The target is the phosphocarrier protein HPr from unclassified Chloroflexota.

Target sequence: MPSIELVVQNPTGLHARPAMLFARAAGACAARVTIENLDREGPPVDAKSLILVLSKGVERGHRIRLTAEGPDADEALRSLRELVESGIGEGAEGAKGA

Starting minibinder sequence: SEEAERELAEALRQAYREFRKNGKASYSEFRRRLKEILRKFGYPPEEAAEIADFLLEQLLARQ

Computed backbone of the complex, before any changes:
Amino acid sequence: MPSIELVVQNPTGLHARPAMLFARAAGACAARVTIENLDREGPPVDAKSLILVLSKGVERGHRIRLTAEGPDADEALRSLRELVESGIGEGAEGAKGA
Amino acid sequence: SEEAERELAEALRQAYREFRKNGKASYSEFRRRLKEILRKFGYPPEEAAEIADFLLEQLLARQ
């Protein structure tokens, strides 16, 4: 099963609104997608569920692992990587002056 | 904070469990409960409404 590791760089992390946007994007994918917070204990959870994503307590600077299974797994991971790296509607802290 | 996010997730999950157990509760009442929980955790009313609507969509779609 393909997986990627990312650092969340937007100011509020996966707080309620960024978490909602993330879960919505994951829900648009046919693949099953799980999210794990590598900087906190706990198992991977369904990335399509806002409640479960919130339960991981992902904050700015945390490392996450996204794992996908299904016919569009690689595309799902690419799309979610692009979303996270864009800052999930908040902009990435590490971005140079734009 | 981390603790607040976990507490929020548990409160939302419990509200859904109560909604499913109570066959007489309307979707409008459930939405109001979700908003109340979000407001108690510090979200502005407009943001709480937006998030509550998304949660309602997710939880009903799982049926």

Every structure and binding outcome here is a computed prediction, with no experimental measurement behind it.

## Mutant 1

Problem: Would E2F and F54I make the starting binder better?

Solution: Probably not; the prediction is far worse. Binder E2 originally forms a salt bridge with target R40, while F54, on the binder's third helix, rests against target M20, A23, R24 and L50. The mutant has no reliable bound structure. Losing the charge pair or the broad aromatic ring could each be responsible.

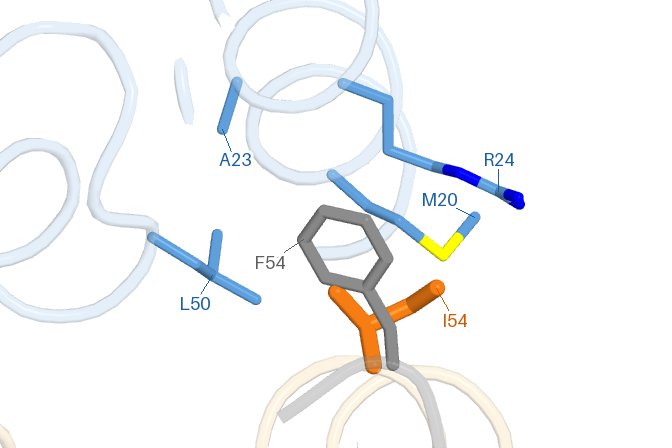
Binder F54I, with the old side chain in gray, the new one in orange, and target M20, A23, R24 and L50 in blue. Only one of the repeated predictions is pictured each time, with dashes for its possible hydrogen bonds; a bond that most other predictions lack is treated as absent in the text.

## Mutant 2

Problem: Do E5A, L12Q and F54T make the starting binder stickier to the target?

Solution: No, it is predicted to be much less sticky. Before the change, binder E5 lies against target H15 and G57, and binder L12 against target I51. The mutant cannot be placed with confidence. Both L12Q and F54T put polar groups against greasy surface, a plausible cost that cannot be separated from that of E5A.

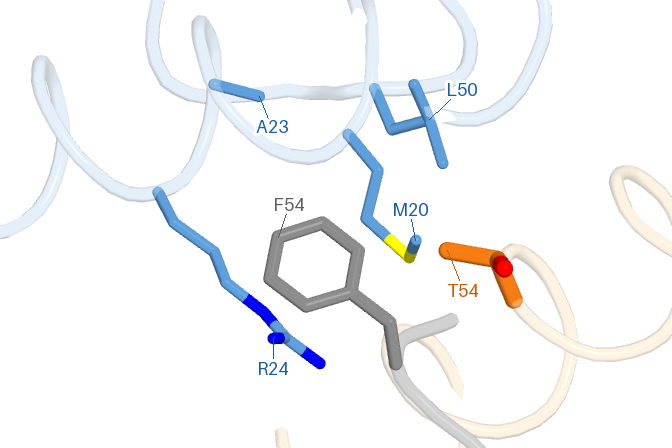
Binder F54T beside target M20, A23, R24 and L50.

## Mutant 3

Problem: If the starting design acquires E5T and F54L, which way does binding move?

Solution: Sharply downward, the prediction says. Threonine shortens the side chain facing target H15, and leucine stays hydrophobic but offers less surface than phenylalanine. No dependable complex emerges to show which matters more, and the starting design remains the best so far.

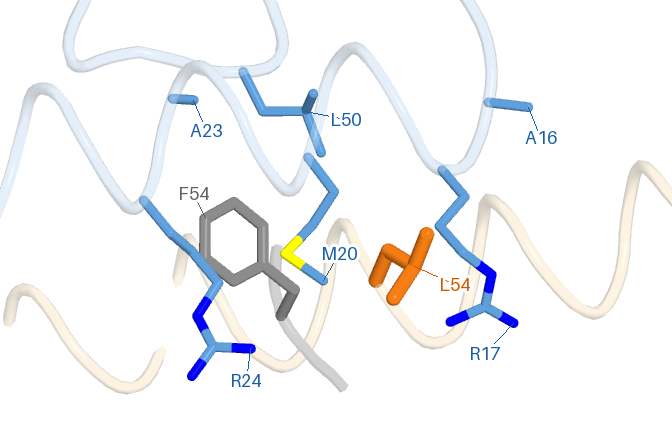
Binder F54L among target A16, R17, M20, A23, R24 and L50.

## Mutant 4

Problem: Would A9V and S28A hurt the binder's grip on the target?

Solution: No, they greatly improve its predicted grip. On the binder's first helix, A9 touches target S55, whereas V9 also reaches target L54. Binder position 28, on the second helix, makes no lasting target contact either way. Elsewhere, hydrogen bonds appear from binder E5 to target H15 and from binder E47 to the backbone of target R17.

Valine's extra methyl groups may fill a gap, though alanine could also help by stabilizing its helix. Both mutations carry forward.

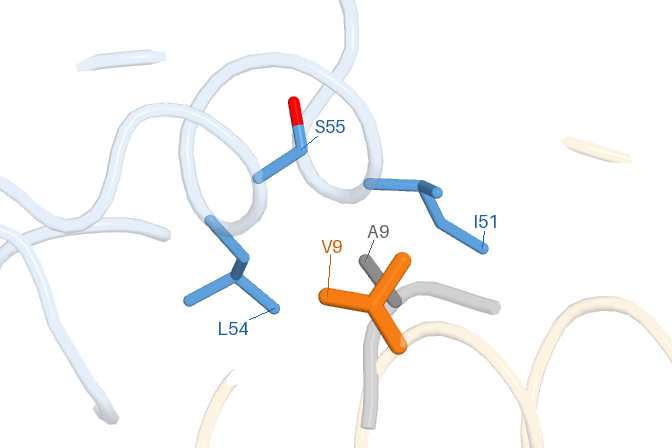
Binder A9V beside target I51, L54 and S55.

## Mutant 5

Problem: Your budget covers only mutants that improve binding. Does one with E5V, L12D and Q58N qualify?

Solution: It doesn't; predicted binding drops steeply, with no trustworthy bound arrangement. Valine cannot make binder E5's hydrogen bond to target H15, and aspartate puts a charge near hydrophobic target I51 and L54. Binder Q58, on the third helix, hydrogen-bonds to the target backbone at K48 and L50, which the shorter asparagine may not reach. Any of these could contribute.

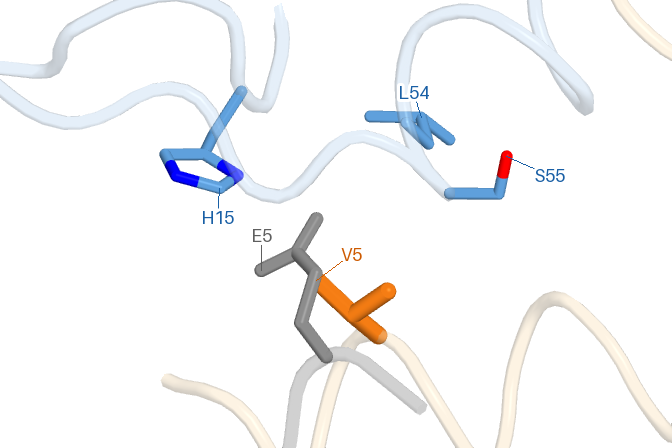
Binder E5V, laid onto the earlier design's pose, with target H15, L54 and S55.

## Mutant 6

Problem: Would F54L and Q63H improve the best design so far?

Solution: Probably not; the modelled result is worse. Binder L54 still meets target M20, R24 and L50 but misses A23. Binder Q58 gains contact with target S49, while binder E47 loses its bond to target R17. Since the binder's last residue, 63, has no stable target contact before or after, the smaller side chain at 54 is the likelier cause.

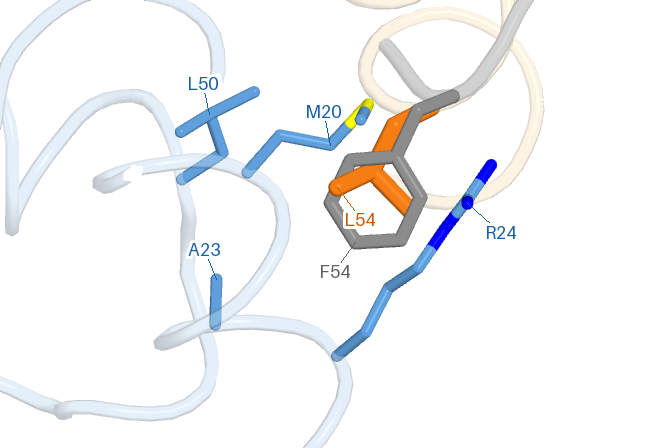
Binder F54L with target M20, A23, R24 and L50.

## Mutant 7

Problem: Do E5Q and Q58R make this binder stickier?

Solution: No, it is expected to be far less sticky. Binder Q5 keeps the hydrogen bond to target H15 and adds others to the backbone of target L14 and L54. Binder R58, however, only grazes target K48, giving up glutamine's backbone bonds. That loss is the more natural suspect, as a long, positive arginine is a poor substitute for a neutral amide beside a lysine.

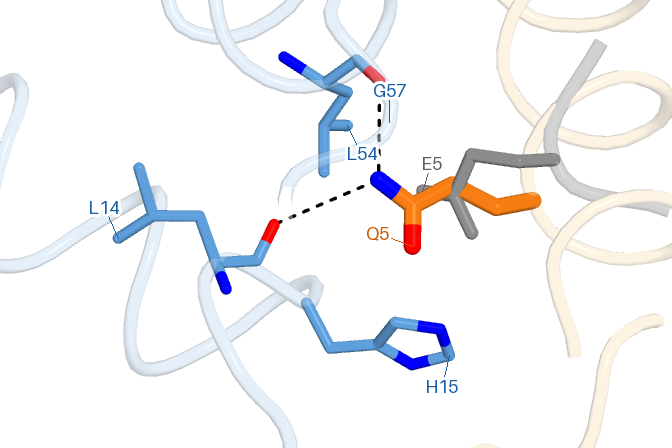
Binder E5Q near target L14, H15, L54 and G57.

## Mutant 8

Problem: Suppose the best design so far acquires E5D and V9A. Where does binding go?

Solution: Downward, according to the prediction. Binder D5 still bonds to target H15, and binder A9 still touches target L54 and S55. Farther off, binder Y43 switches its hydrogen bond from target A16 to H15, and binder E47 and I51 lose, respectively, a bond to target R17 and contact with target M20. The shorter side chains may seat the binder differently, but their effects cannot be separated.

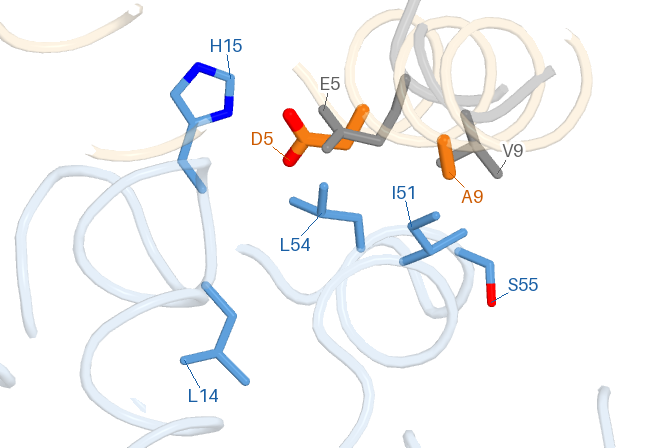
Binder E5D and V9A with target L14, H15, I51, L54 and S55.

## Mutant 9

Problem: Would V9F, E50A and Q58Y hurt the binder's grip?

Solution: Yes, they weaken predicted binding severely, leaving no credible docked structure. Alanine cannot form the salt bridge between binder E50, on the third helix, and target R17. Bulky rings may also fit poorly where binder V9 and Q58 sit close to the target.

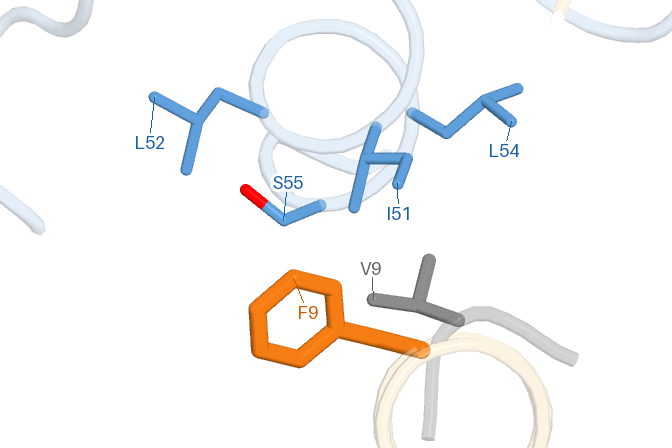
Binder V9F beside target I51, L52, L54 and S55.

## Mutant 10

Problem: Only improved binders earn a place in the budget. Does a mutant with V9I, L12I and R13K qualify?

Solution: It doesn't; computed binding goes down. On the binder's first helix, I9 adds contact with target I51, and I12 meets it more fully than L12 does. Binder K13, though, loses arginine's contact with that same residue. This loss, or crowding by isoleucine, may outweigh the new packing.

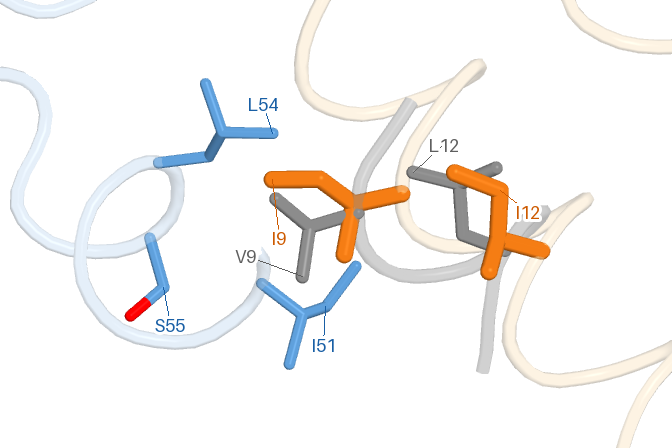
Binder V9I and L12I with target I51, L54 and S55.

## Mutant 11

Problem: Would E2Y, L38F and E47D make the binder better?

Solution: Probably, yes; predicted binding improves. Binder Y2 gives up the salt bridge to target R40 but lies against both R40 and G57. Binder position 38 has no persistent target contact before or after. Binder D47 loses the backbone bond to target R17 and now only brushes it, while binder E50 gains a salt bridge to target R24.

Tyrosine's flat ring suits packing against arginine and glycine, and the new charge pair may help too, though no mutation is tested alone. All three carry forward.

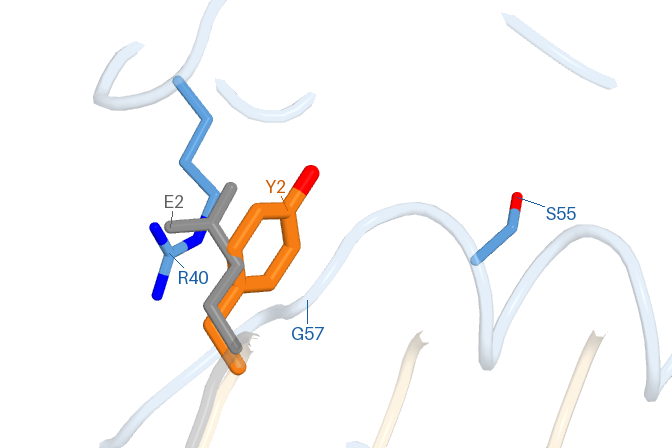
Binder E2Y near target R40, S55 and G57.

## Mutant 12

Problem: Do E5T and R13M make the best design so far stickier?

Solution: No, it is modelled as about equally sticky, and neither mutation is kept. Binder T5 still touches target H15 but loses the hydrogen bond and the contact with target L54. Binder M13 leans on target I51 as arginine does. Unless the changes offset each other, neither that hydrogen bond nor the charge at binder position 13 seems essential.

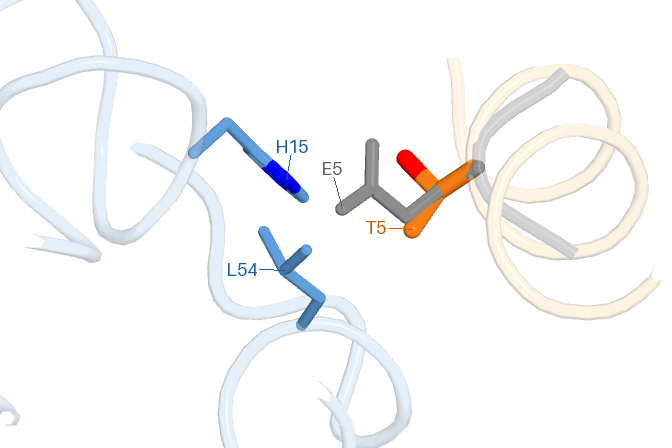
Binder E5T beside target H15 and L54.

## Mutant 13

Problem: If the best design so far takes on L12Y, Y43V and F54I, which way does binding move?

Solution: A long way down, by prediction. Binder Y12 settles against target I51, which binder R13 no longer touches. In a binder loop, V43 lacks tyrosine's hydrogen bond to the backbone of target A16. Binder I54 keeps target M20 and R24 but loses A23 and L50. New contacts from binder F38 to target L54 and binder I51 to target L50 do not make up the difference. Branched isoleucine may cover the ring's site poorly.

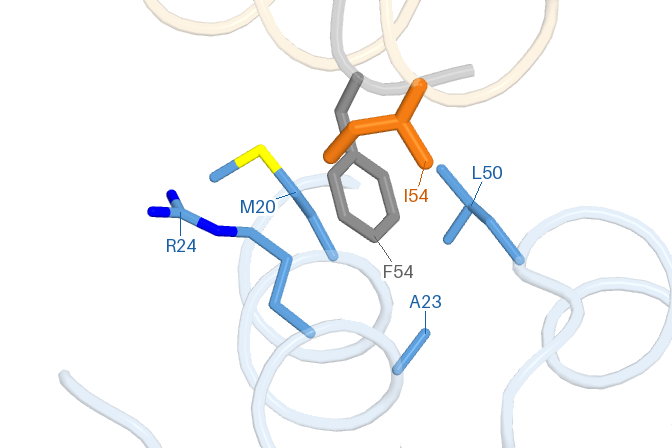
Binder F54I among target M20, A23, R24 and L50.

## Mutant 14

Problem: Would Y43V and R62S hurt the binder's grip?

Solution: No, binding is expected to hold steady, so the best design so far stands. Binder V43 again loses the bond to target A16, and binder S62 gives up only a glancing touch on target S49. This tolerance of Y43V suggests that the previous mutant's drop owes more to F54I, L12Y or both.

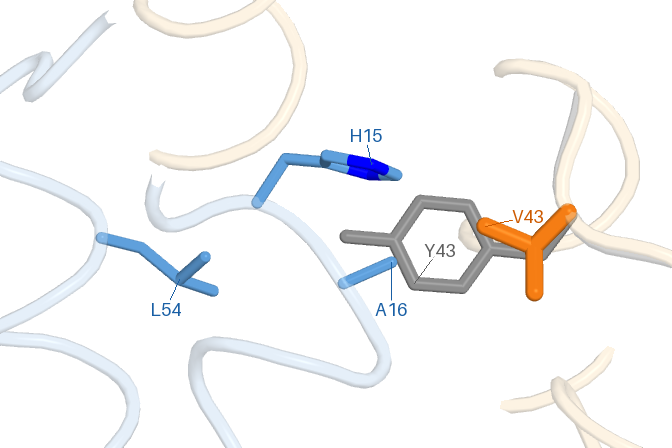
Binder Y43V with target H15, A16 and L54.

## Mutant 15

Problem: With funds only for gains in binding, does the combination of E5Q, L8V and E50W qualify?

Solution: It doesn't; predicted binding falls heavily. Binder Q5 retains its contacts and adds a bond to the backbone of target L54, while binder V8 loses a faint contact there. Binder W50 spreads over target R17, M20 and L21 but forfeits the salt bridges to target R17 and R24. Extra hydrophobic surface seems a poor trade for that charge pairing, although E5Q and L8V cannot be cleared.

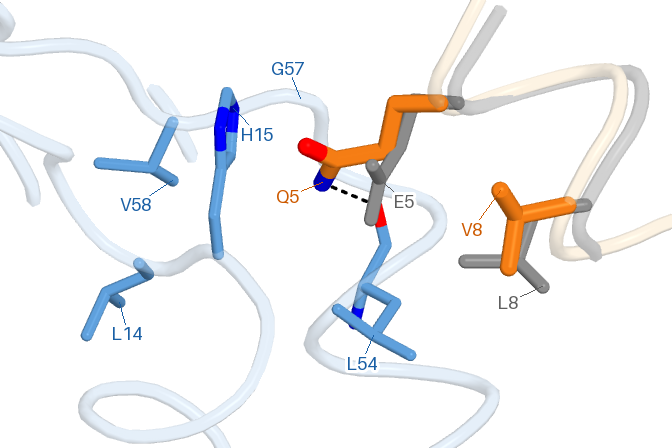
Binder E5Q and L8V near target L14, H15, L54, G57 and V58.

## Mutant 16

Problem: Would V9I, R13H and E50Q make the binder better?

Solution: Probably not; the computed outcome is far worse. Binder I9 gains target I51 but loses S55, binder H13 stays against target I51, and binder Y2 slips off target G57. Binder Q50 hydrogen-bonds to target R17 and still touches M20, but forms no salt bridges. Because glutamine is close to glutamate in size, the missing charge is a reasonable suspect, though V9I and R13H may share the cost.

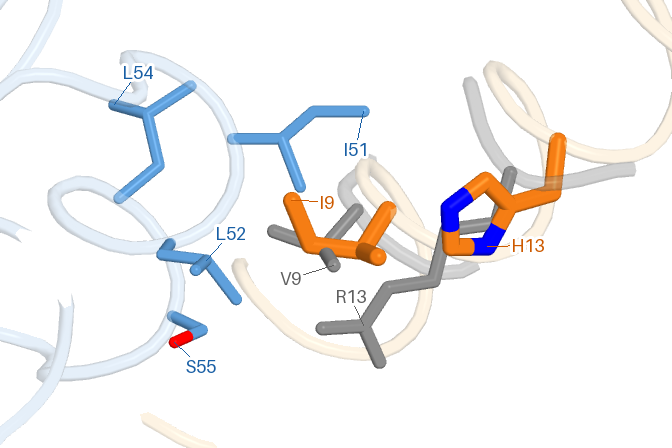
Binder V9I and R13H beside target I51, L52, L54 and S55.

## What this target wants

The best design overall carries E2Y, A9V, S28A, L38F and E47D, and is predicted to bind far better than the start, with a confidently modelled interface.

Final sequence: SYEAERELVEALRQAYREFRKNGKASYAEFRRRLKEIFRKFGYPPEDAAEIADFLLEQLLARQ

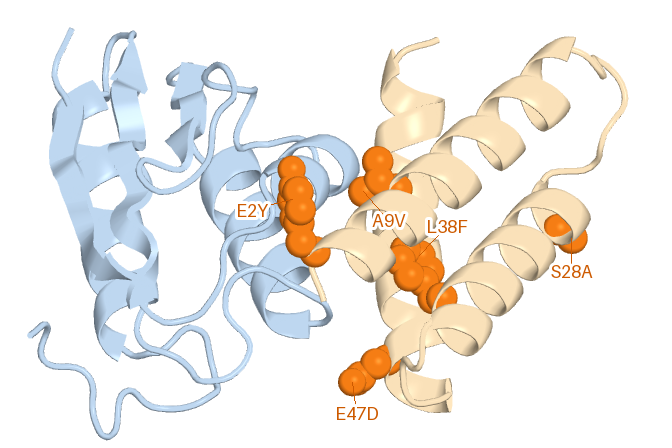
The whole final complex, with the target in pale blue, the binder in pale orange, and side chains that differ from the start as orange spheres.

Because every mutant combines mutations, preferences at single positions are inferences. On the binder's third helix, the predictions favor phenylalanine at 54 to span target M20, A23, R24 and L50, a negative glutamate at 50 to pair with target R17 and R24, and glutamine at 58 to bond with the backbone of target K48 and L50. Binder I51, never varied, adds packing against target A16, R17 and M20.

On the binder's first helix, they favor a compact hydrophobic valine at 9 against target L54 and S55, and the best design uses tyrosine at 2 against target R40 and G57. Binder E5 meets target H15 and binder R13 meets target I51, though threonine and methionine together serve about as well. The binder's loop position 43 also appears tolerant.

The predictions argue against replacing the binder's ring at 54 with a smaller side chain, removing the charge at 50, or exchanging the glutamine at 58. They also disfavor every mutant that replaces leucine at 12 or goes larger or smaller than valine at 9.